# Computational notebook: a nanobody against a DUF2283 domain protein

The target is a DUF2283 domain-containing protein from Planctomycetota, and the chain shown may be only one domain of it.

Target sequence: MKTIKILEKKENLDWDYDEDADVLYISIGEPTKAVSVDVGEGVIVRYSEEKGEVVGLTIIGVKEKTLSAIREKS

The binder is a nanobody, a single antibody domain that reaches its target mainly through three loops, CDR1, CDR2 and CDR3.

Starting binder sequence: QVQLVESGGGLVQAGGSLRLSCAVSGRTEDIDVMGWFRQAPGKEREFVATIFRNSDITLYADSVKGRFTISRDTAKNMVFLQMNSLKIEDTALYYCAVASDLKVMLKNPGGRQVYWGQGTQVTVSS

The two are predicted to dock like this:
Amino acid sequence: MKTIKILEKKENLDWDYDEDADVLYISIGEPTKAVSVDVGEGVIVRYSEEKGEVVGLTIIGVKEKTLSAIREKS
Amino acid sequence: QVQLVESGGGLVQAGGSLRLSCAVSGRTEDIDVMGWFRQAPGKEREFVATIFRNSDITLYADSVKGRFTISRDTAKNMVFLQMNSLKIEDTALYYCAVASDLKVMLKNPGGRQVYWGQGTQVTVSS
């Protein structure tokens, strides 16, 4: 069984928020080729098949989810 | 080498509908997202909609949300844009695009990692 590395090293963590698209990009390590894996709730894991590790997260609808959740708690 | 061919543009009255199609061919194994952009005369090219190749996750610009629907046919390597309730301000040259990931497509669309079609004109009249 191939071991998949998730957040084992916290080097070169970076994030970028695209306000127009309401998408948060989280990058782990150097830019590399990866595939997108839908893990639900608007969260996409970027997985490097070559390295066998997670290299990023993409969170869609961050502001929309946040506002909806806050309003529903009142 | 990736080639994209758009079709379905034309002249339509405000309130009407059009469906755009894009056929994607060539070396597509590194393509993970497909989408539509548009450019009106004198304006910068803007994002319209995107869909992931291997999931049904979609993303829309606020200006088209609720009126436009992106879809795909994975067996035929096609992506579609259903445009309803068209407005005069939707008039633009519509481009199909594909890329290796969402960030490349949305934040660096002019880069070498994004492939573009030639565009199809949509004109909405009053």

Numbering runs sequentially along each chain, so binder positions do not follow an antibody scheme. Structures and binding changes alike are computed by a prediction model; nothing here is measured in the lab.

## The site

The site lies mostly on the target's strands. One part is acidic, with Asp16 and Asp18 beside Tyr25 and Val23. Another is nonpolar, with Ile44 and Ile60, and Asp38 nearby. Lys33 and Arg46 supply positive charge. In the starting model, CDR3 of the binder covers the acidic part and reaches Arg46, CDR2 covers the nonpolar part, and CDR1 meets Lys33 and Ser36.

Each mutant below is compared with the parent sequence, the best design up to that point.

## Lys103Asn

With Lys103Asn, the predicted hold of the binder on the target loosens. In the parent sequence, Lys103 in CDR3 lies against the target's Asp16 and Tyr25 and forms a salt bridge with Asp16. The mutant has no reliably modelled pose, so its new contacts are unknown. Asn carries no charge, and losing the attraction to Asp16 is a likely cause. The parent sequence stays.

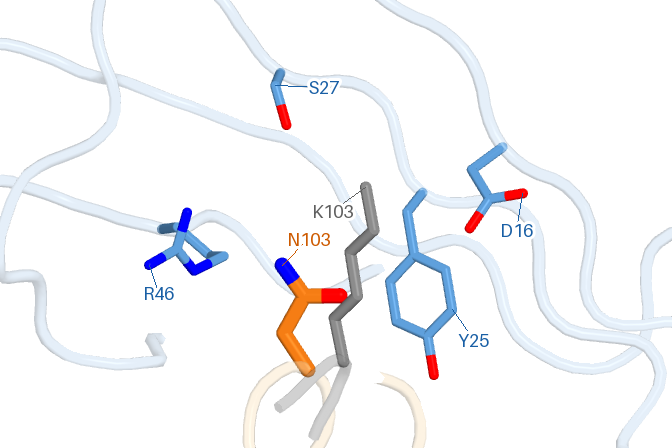
Close-up of binder edit Lys103Asn, with the old side chain gray, the new one orange, and target residues Asp16, Tyr25, Ser27 and Arg46 blue. Here and below, any dashes link polar atoms that lie close in one sampled model; the text goes by what most predictions agree on, which may be fewer bonds.

## Ile57Arg, Lys103Leu and Lys107Thr

Predicted binding after Ile57Arg, Lys103Leu and Lys107Thr is far weaker. Ile57 in CDR2 touches the target's Asp38 and Ile44, while Lys103 and Lys107 in CDR3 both form salt bridges with Asp16. The model cannot place this mutant confidently either. Two positive charges facing an acidic patch disappear together, which probably hurts, but the share of each edit is unresolved. The parent sequence stays.

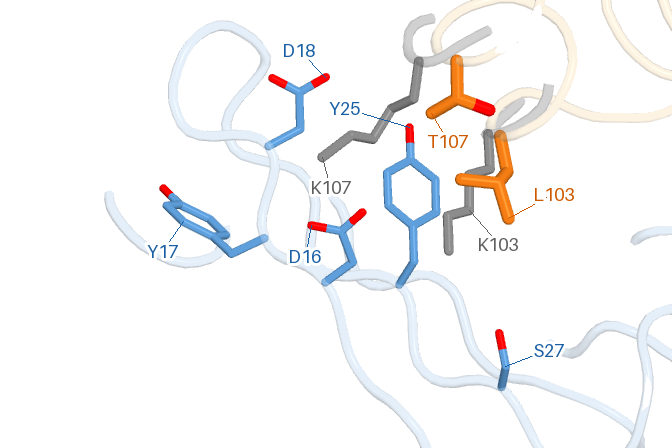
Close-up of binder edits Lys103Leu and Lys107Thr, laid onto the earlier design's pose, with target residues Asp16, Tyr17, Asp18, Tyr25 and Ser27.

## Asp101Met

For predicted binding to the target, Asp101Met is severely harmful. Asp101 in CDR3 lies against the target's Arg46 and forms a salt bridge with it. No trustworthy pose emerges for the mutant. Met is uncharged and cannot replace that ion pair, the likeliest reason for so large a drop from a single edit. The parent sequence stays.

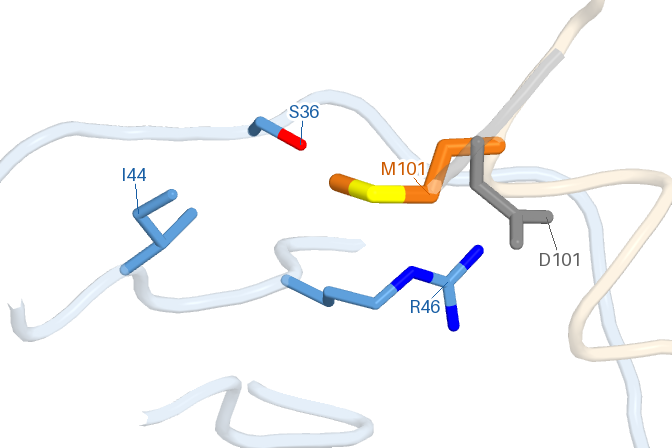
Close-up of binder edit Asp101Met, laid onto the earlier design's pose, with target residues Ser36, Ile44 and Arg46.

## Asp30Glu and Phe52Arg

In the presence of Asp30Glu and Phe52Arg, binding to the target appears diminished in the model. Asp30 in CDR1 pairs with the target's Lys33, and Phe52 in CDR2 covers Ser36, Ile44 and Ile60. The mutant's pose is too uncertain to read. Glu keeps the negative charge, whereas Arg puts a charge where a nonpolar ring met two isoleucines, so Phe52Arg is the more suspect edit, though untested alone. The parent sequence stays.

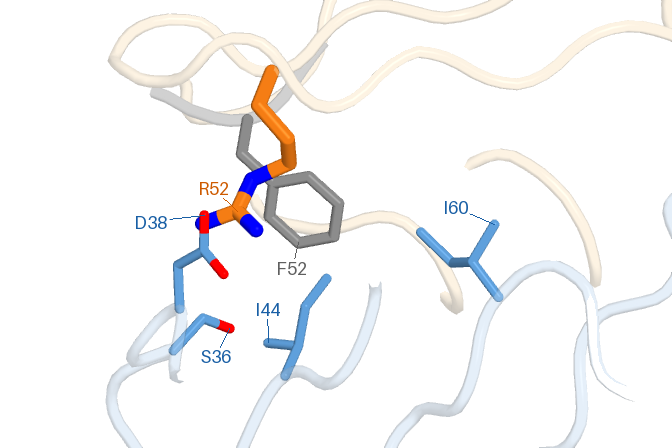
Close-up of binder edit Phe52Arg, with target residues Ser36, Asp38, Ile44 and Ile60.

## Leu59Phe and Leu106Ser

The affinity of the Leu59Phe and Leu106Ser variant probably sinks below that of the parent sequence. Both leucines make only faint contact: Leu59 in CDR2 with the target's Ala21, Val23 and Ile60, and Leu106 in CDR3 with Asp18, Ala21 and Tyr25. The mutant has no dependable pose, and such slight starting contacts do not explain the loss. The parent sequence stays.

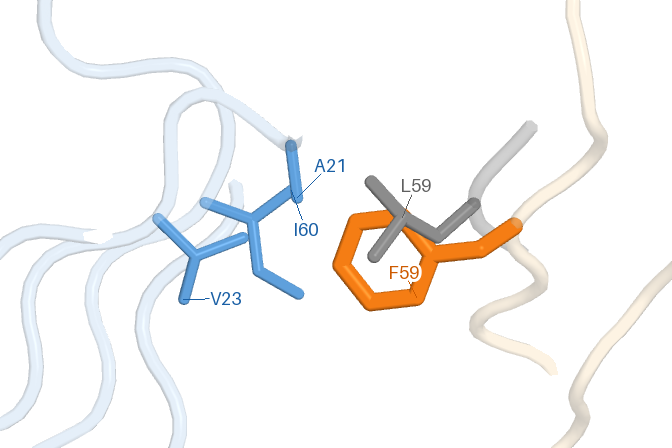
Close-up of binder edit Leu59Phe, with target residues Ala21, Val23 and Ile60.

## Lys103Tyr

Carrying Lys103Tyr, the binder is probably a weaker one than the parent sequence. The edit replaces the CDR3 lysine that lies against the target's Asp16 and Tyr25 and pairs with Asp16. The new pose is again uncertain. Tyr offers an aromatic ring but no positive charge, so the lost charge may matter here as it may with Asn. The parent sequence stays.

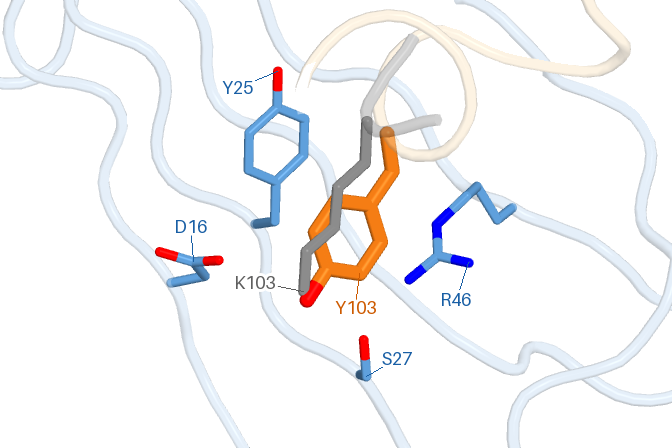
Close-up of binder edit Lys103Tyr, with target residues Asp16, Tyr25, Ser27 and Arg46.

## Asp30Trp and Asp32Ser

With Asp30Trp and Asp32Ser, the predicted hold of the binder on the target is about unchanged. Both positions are in CDR1. Asp30 loses its salt bridge with the target's Lys33, and Trp30 finds no lasting contact. Asp32 hydrogen-bonds to Ser36, backbone included, while Ser32 merely grazes it. Ser55 of the binder gains a hydrogen bond to Asp38, which may offset part of the loss. The parent sequence stays.

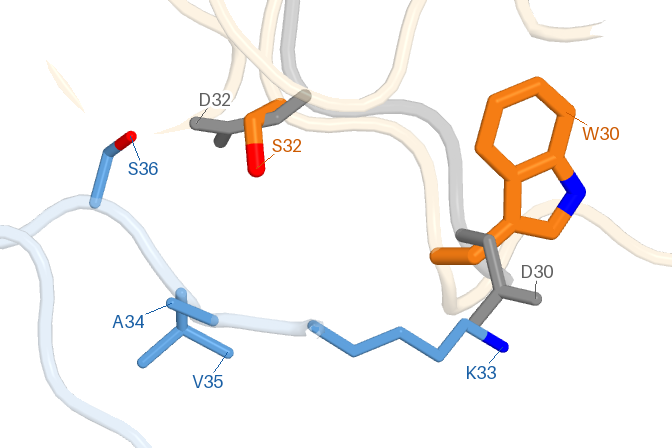
Close-up of binder edits Asp30Trp and Asp32Ser, with target residues Lys33, Ala34, Val35 and Ser36.

## Phe52Tyr and Lys107Arg

Predicted binding after Phe52Tyr and Lys107Arg is stronger. In CDR2, Tyr52 keeps Phe52's contacts with the target's Ser36 and Ile44 but drops Ile60. In CDR3, Lys107 pairs with Asp16 and lies against Asp18 and Tyr25; Arg107 keeps all of this and adds a salt bridge with Asp18. That extra ion pair plausibly helps, though the two edits are not separated. Both carry forward into the new parent sequence.

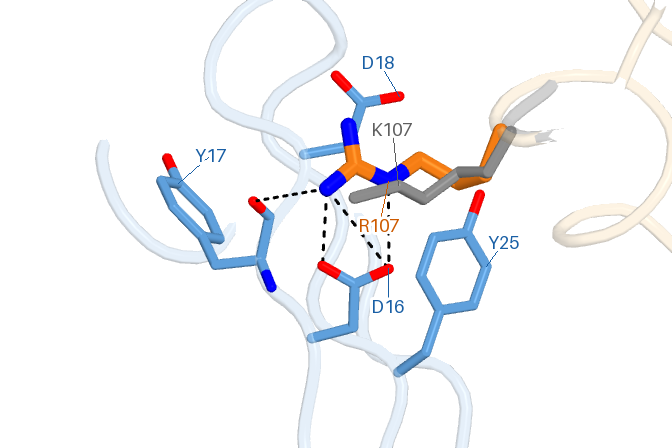
Close-up of binder edit Lys107Arg, with target residues Asp16, Tyr17, Asp18 and Tyr25.

## Leu106Arg

For predicted binding to the target, Leu106Arg is strongly beneficial. Leu106 only brushes the target's Asp18, Ala21 and Tyr25, while Arg106 forms a salt bridge with Asp18. Elsewhere on the binder, Asp32 now rests against Ser36, Ser55 hydrogen-bonds to Asp38 and Ile57 reaches Ile60, while Arg107 leaves Tyr25. Positive charge beside an acidic residue is the simplest explanation. Arg106 joins Tyr52 and Arg107 in the new parent sequence.

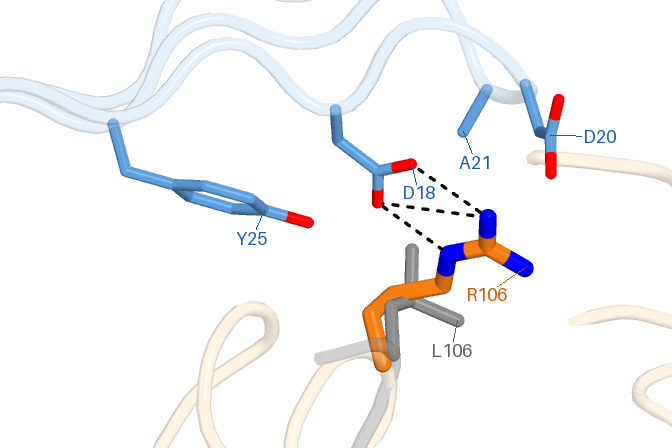
Close-up of binder edit Leu106Arg, with target residues Asp18, Asp20, Ala21 and Tyr25.

## Ser55Asn and Leu59Glu

In the presence of Ser55Asn and Leu59Glu, predicted binding to the target appears greatly diminished. In CDR2 of the parent sequence, Ser55 touches and hydrogen-bonds to the target's Asp38, and Leu59 lies against Ala21 and Val23. The mutant cannot be placed with confidence. A charged Glu suits those two nonpolar neighbors poorly, a probable contributor, but Ser55Asn may also cost something. The parent sequence stays.

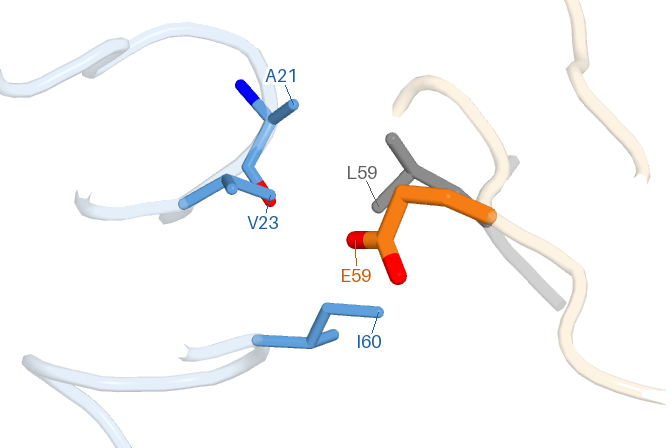
Close-up of binder edit Leu59Glu, with target residues Ala21, Val23 and Ile60.

## Asp30Thr, Leu59Met and Ser100Asn

The affinity of the Asp30Thr, Leu59Met and Ser100Asn variant probably stays about level with the parent sequence. Thr30 swaps a salt bridge with the target's Lys33 for simple contact, and Met59 keeps Leu59's contacts with Ala21 and Val23. In CDR3, Ser100 hardly meets Ser36 and Arg46, whereas Asn100 touches Lys33 and hydrogen-bonds to Arg46 and the backbone of Ala34. Binder Asp32 also pairs with Arg46, and Arg107 touches Tyr25, while Lys103 leaves Asp16. The contacts do not explain why these additions bring no clear gain. The parent sequence stays.

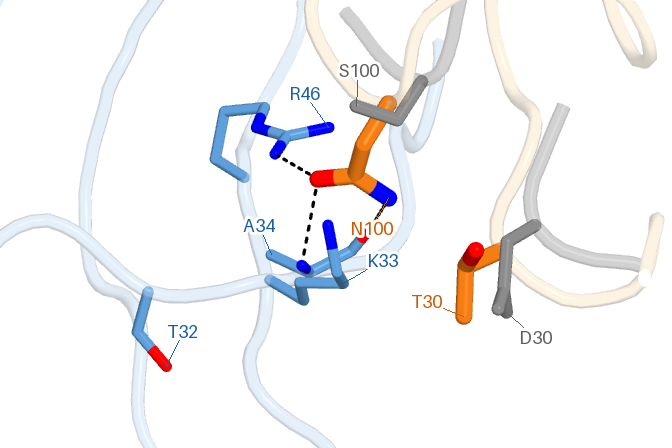
Close-up of binder edits Asp30Thr and Ser100Asn, with target residues Thr32, Lys33, Ala34 and Arg46.

## Asp30Asn, Lys103Arg and Arg106Thr

Carrying Asp30Asn, Lys103Arg and Arg106Thr, the binder is probably far weaker than the parent sequence. Asn30 loses the salt bridge with the target's Lys33 and has no stable contact. Arg103 actually gains, pairing with Asp14 and Asp16 and hydrogen-bonding to Ser27. Thr106 exchanges the Asp18 salt bridge for a hydrogen bond to Tyr25. Binder Asp32 and Ile57 also lose contacts, with Ser36 and Ile60. Removing Arg106's charge is a likely part of the cost, but the edits are not isolated. The parent sequence stays.

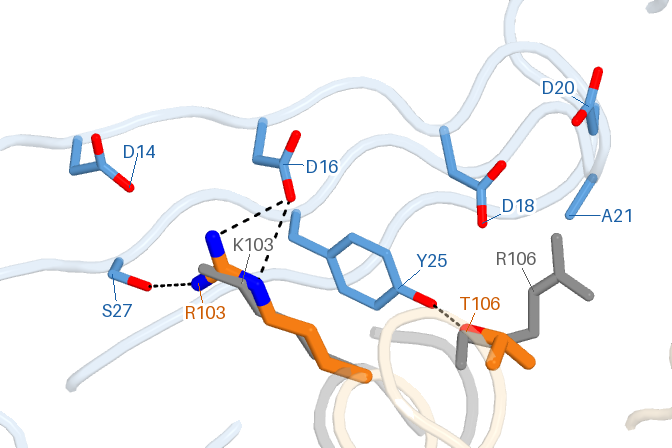
Close-up of binder edits Lys103Arg and Arg106Thr, with target residues Asp14, Asp16, Asp18, Asp20, Ala21, Tyr25 and Ser27.

## Ile57Leu, Asp101Leu and Lys103Arg

With Ile57Leu, Asp101Leu and Lys103Arg, the predicted hold of the binder on the target loosens greatly. Ile57 touches the target's Asp38, Gly42, Ile44 and Ile60, Asp101 pairs with Arg46, and Lys103 meets Asp16 and Tyr25. The mutant's pose is unreliable. Leu101, like Met101, lacks the charge to pair with Arg46, which probably accounts for much of the loss. The parent sequence stays.

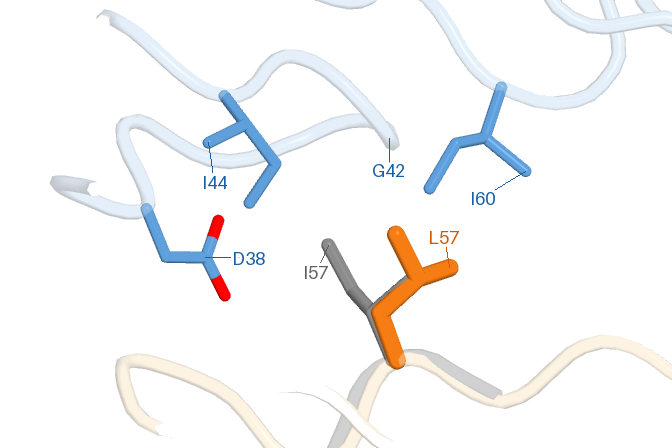
Close-up of binder edit Ile57Leu, laid onto the earlier design's pose, with target residues Asp38, Gly42, Ile44 and Ile60.

## Ile57His and Arg106Ser

Predicted binding after Ile57His and Arg106Ser is far weaker. The edits remove Ile57 from its place against the target's Asp38, Gly42, Ile44 and Ile60, and Arg106 from its salt bridge with Asp18. No firm pose replaces them. Ser cannot supply Arg's charge, a likely contributor, though His57 may add to the damage. The parent sequence stays.

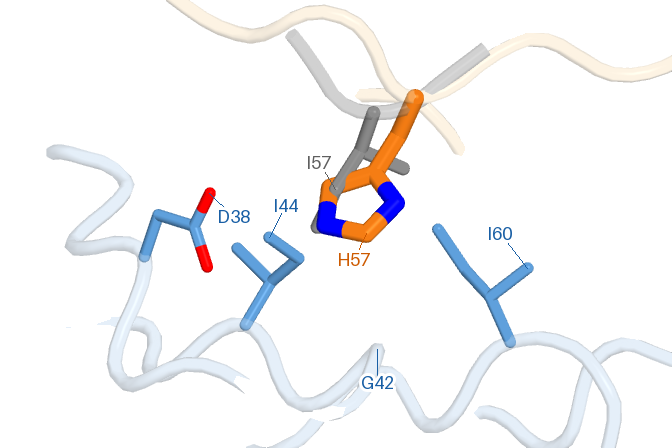
Close-up of binder edit Ile57His, with target residues Asp38, Gly42, Ile44 and Ile60.

## Leu59Val

For predicted binding to the target, Leu59Val is largely inconsequential. Val59 keeps Leu59's contacts with the target's Ala21 and Val23 and adds Ile60. Nearby, binder Phe47 reaches Ala21, Leu102 reaches Val23 and Arg106 reaches Tyr25, while Lys103 leaves Asp16. Both side chains are nonpolar, which fits the small effect. The parent sequence stays.

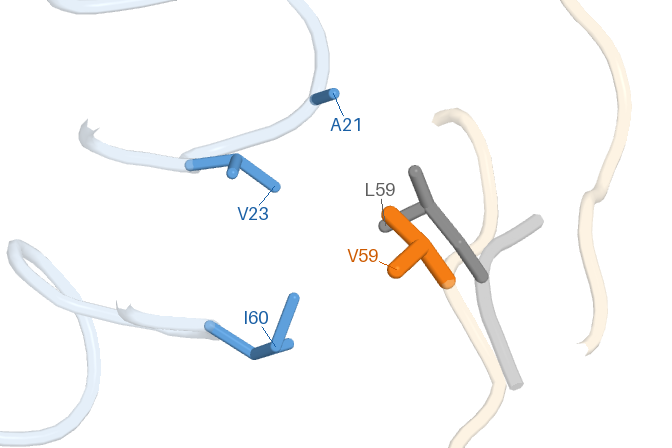
Close-up of binder edit Leu59Val, with target residues Ala21, Val23 and Ile60.

## Tyr52Leu and Lys103Met

In the presence of Tyr52Leu and Lys103Met, predicted binding to the target appears diminished. Leu52 keeps the target's Ile44 but loses Ser36; Met103 keeps Tyr25 but loses Asp16. Binder Leu59 also leaves Ala21, and Arg107 trades a hydrogen bond to the backbone of Tyr17 for contact with Tyr25. The loss of Lys103's charge near Asp16 probably contributes, with Tyr52Leu's share unknown. The parent sequence stays.

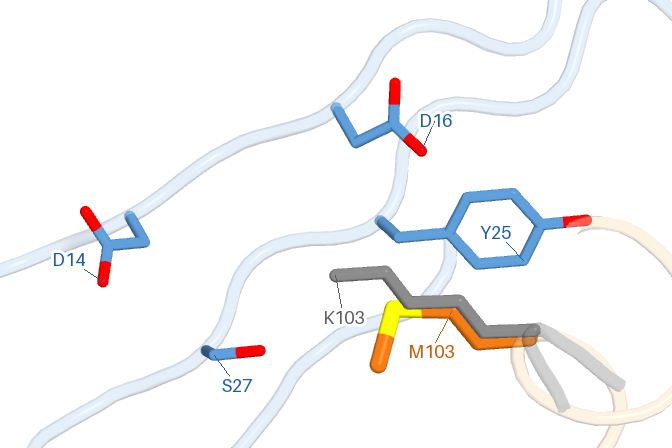
Close-up of binder edit Lys103Met, with target residues Asp14, Asp16, Tyr25 and Ser27.

## Asp32Glu, Ile57Thr and Ser100Pro

The affinity of the Asp32Glu, Ile57Thr and Ser100Pro variant probably rises above that of the parent sequence. Glu32 keeps a hydrogen bond to the backbone of the target's Ser36 and adds contact with Val35. Thr57 gives up Gly42 and Ile60, keeps Ile44 and gains a hydrogen bond to Asp38. Pro100 has no steady contact. Thr57's polar group beside Asp38 may help, but no edit can be credited alone. All three carry forward.

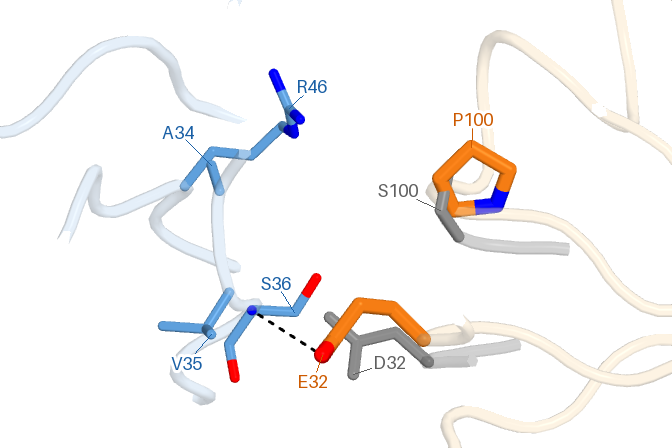
Close-up of binder edits Asp32Glu and Ser100Pro, with target residues Ala34, Val35, Ser36 and Arg46.

## The final design

This last mutant is the overall best, predicted to bind far better than the starting design. It carries Asp32Glu, Phe52Tyr, Ile57Thr, Ser100Pro, Leu106Arg and Lys107Arg, and its interface is modelled with confidence.

Final binder sequence: QVQLVESGGGLVQAGGSLRLSCAVSGRTEDIEVMGWFRQAPGKEREFVATIYRNSDTTLYADSVKGRFTISRDTAKNMVFLQMNSLKIEDTALYYCAVAPDLKVMRRNPGGRQVYWGQGTQVTVSS

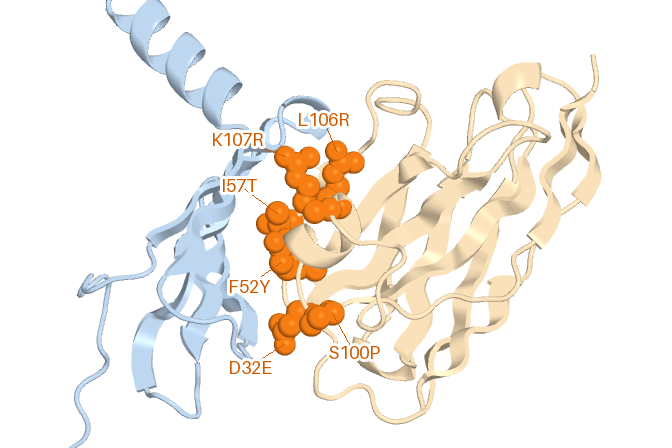
The whole final complex, with the target pale blue, the binder pale orange, and side chains that differ from the start as orange spheres.

## What this target wants from a binder

The predictions favor matching charge to charge. Against the target's Asp16 and Asp18, binder positions 103, 106 and 107 favor positive side chains. The clearest support is Leu106Arg, a large gain on its own; Lys103 also loses out when replaced singly by Asn or Tyr. Arg at 103 appears only in losing combinations, so Lys is the safer choice there. Arg107 arrives in a winning pair. Opposite Arg46, position 101 favors Asp: Met alone is severely costly, and Leu appears in another large loss.

CDR2 calls for a finer balance. Position 59 accepts Leu or Val, and apparently Met, against Ala21 and Val23; Glu and Phe occur only in losing combinations. Tyr at 52 and Thr at 57 belong to winning combinations, combining contact with Ile44 and some polarity, while Arg at either position appears only in losses. Ser55 is best kept for Asp38, though its one replacement is tested alongside Leu59Glu.

CDR1 looks more forgiving. Trp or Thr at 30 can accompany a level result despite losing the Lys33 salt bridge, and position 32 tolerates Ser in one such combination and carries Glu in the best design. Position 100 seems flexible too, since added contacts there bring no clear gain. Above all, the predictions advise against stripping positive charge from the side facing Asp16 and Asp18, or negative charge from the side facing Arg46.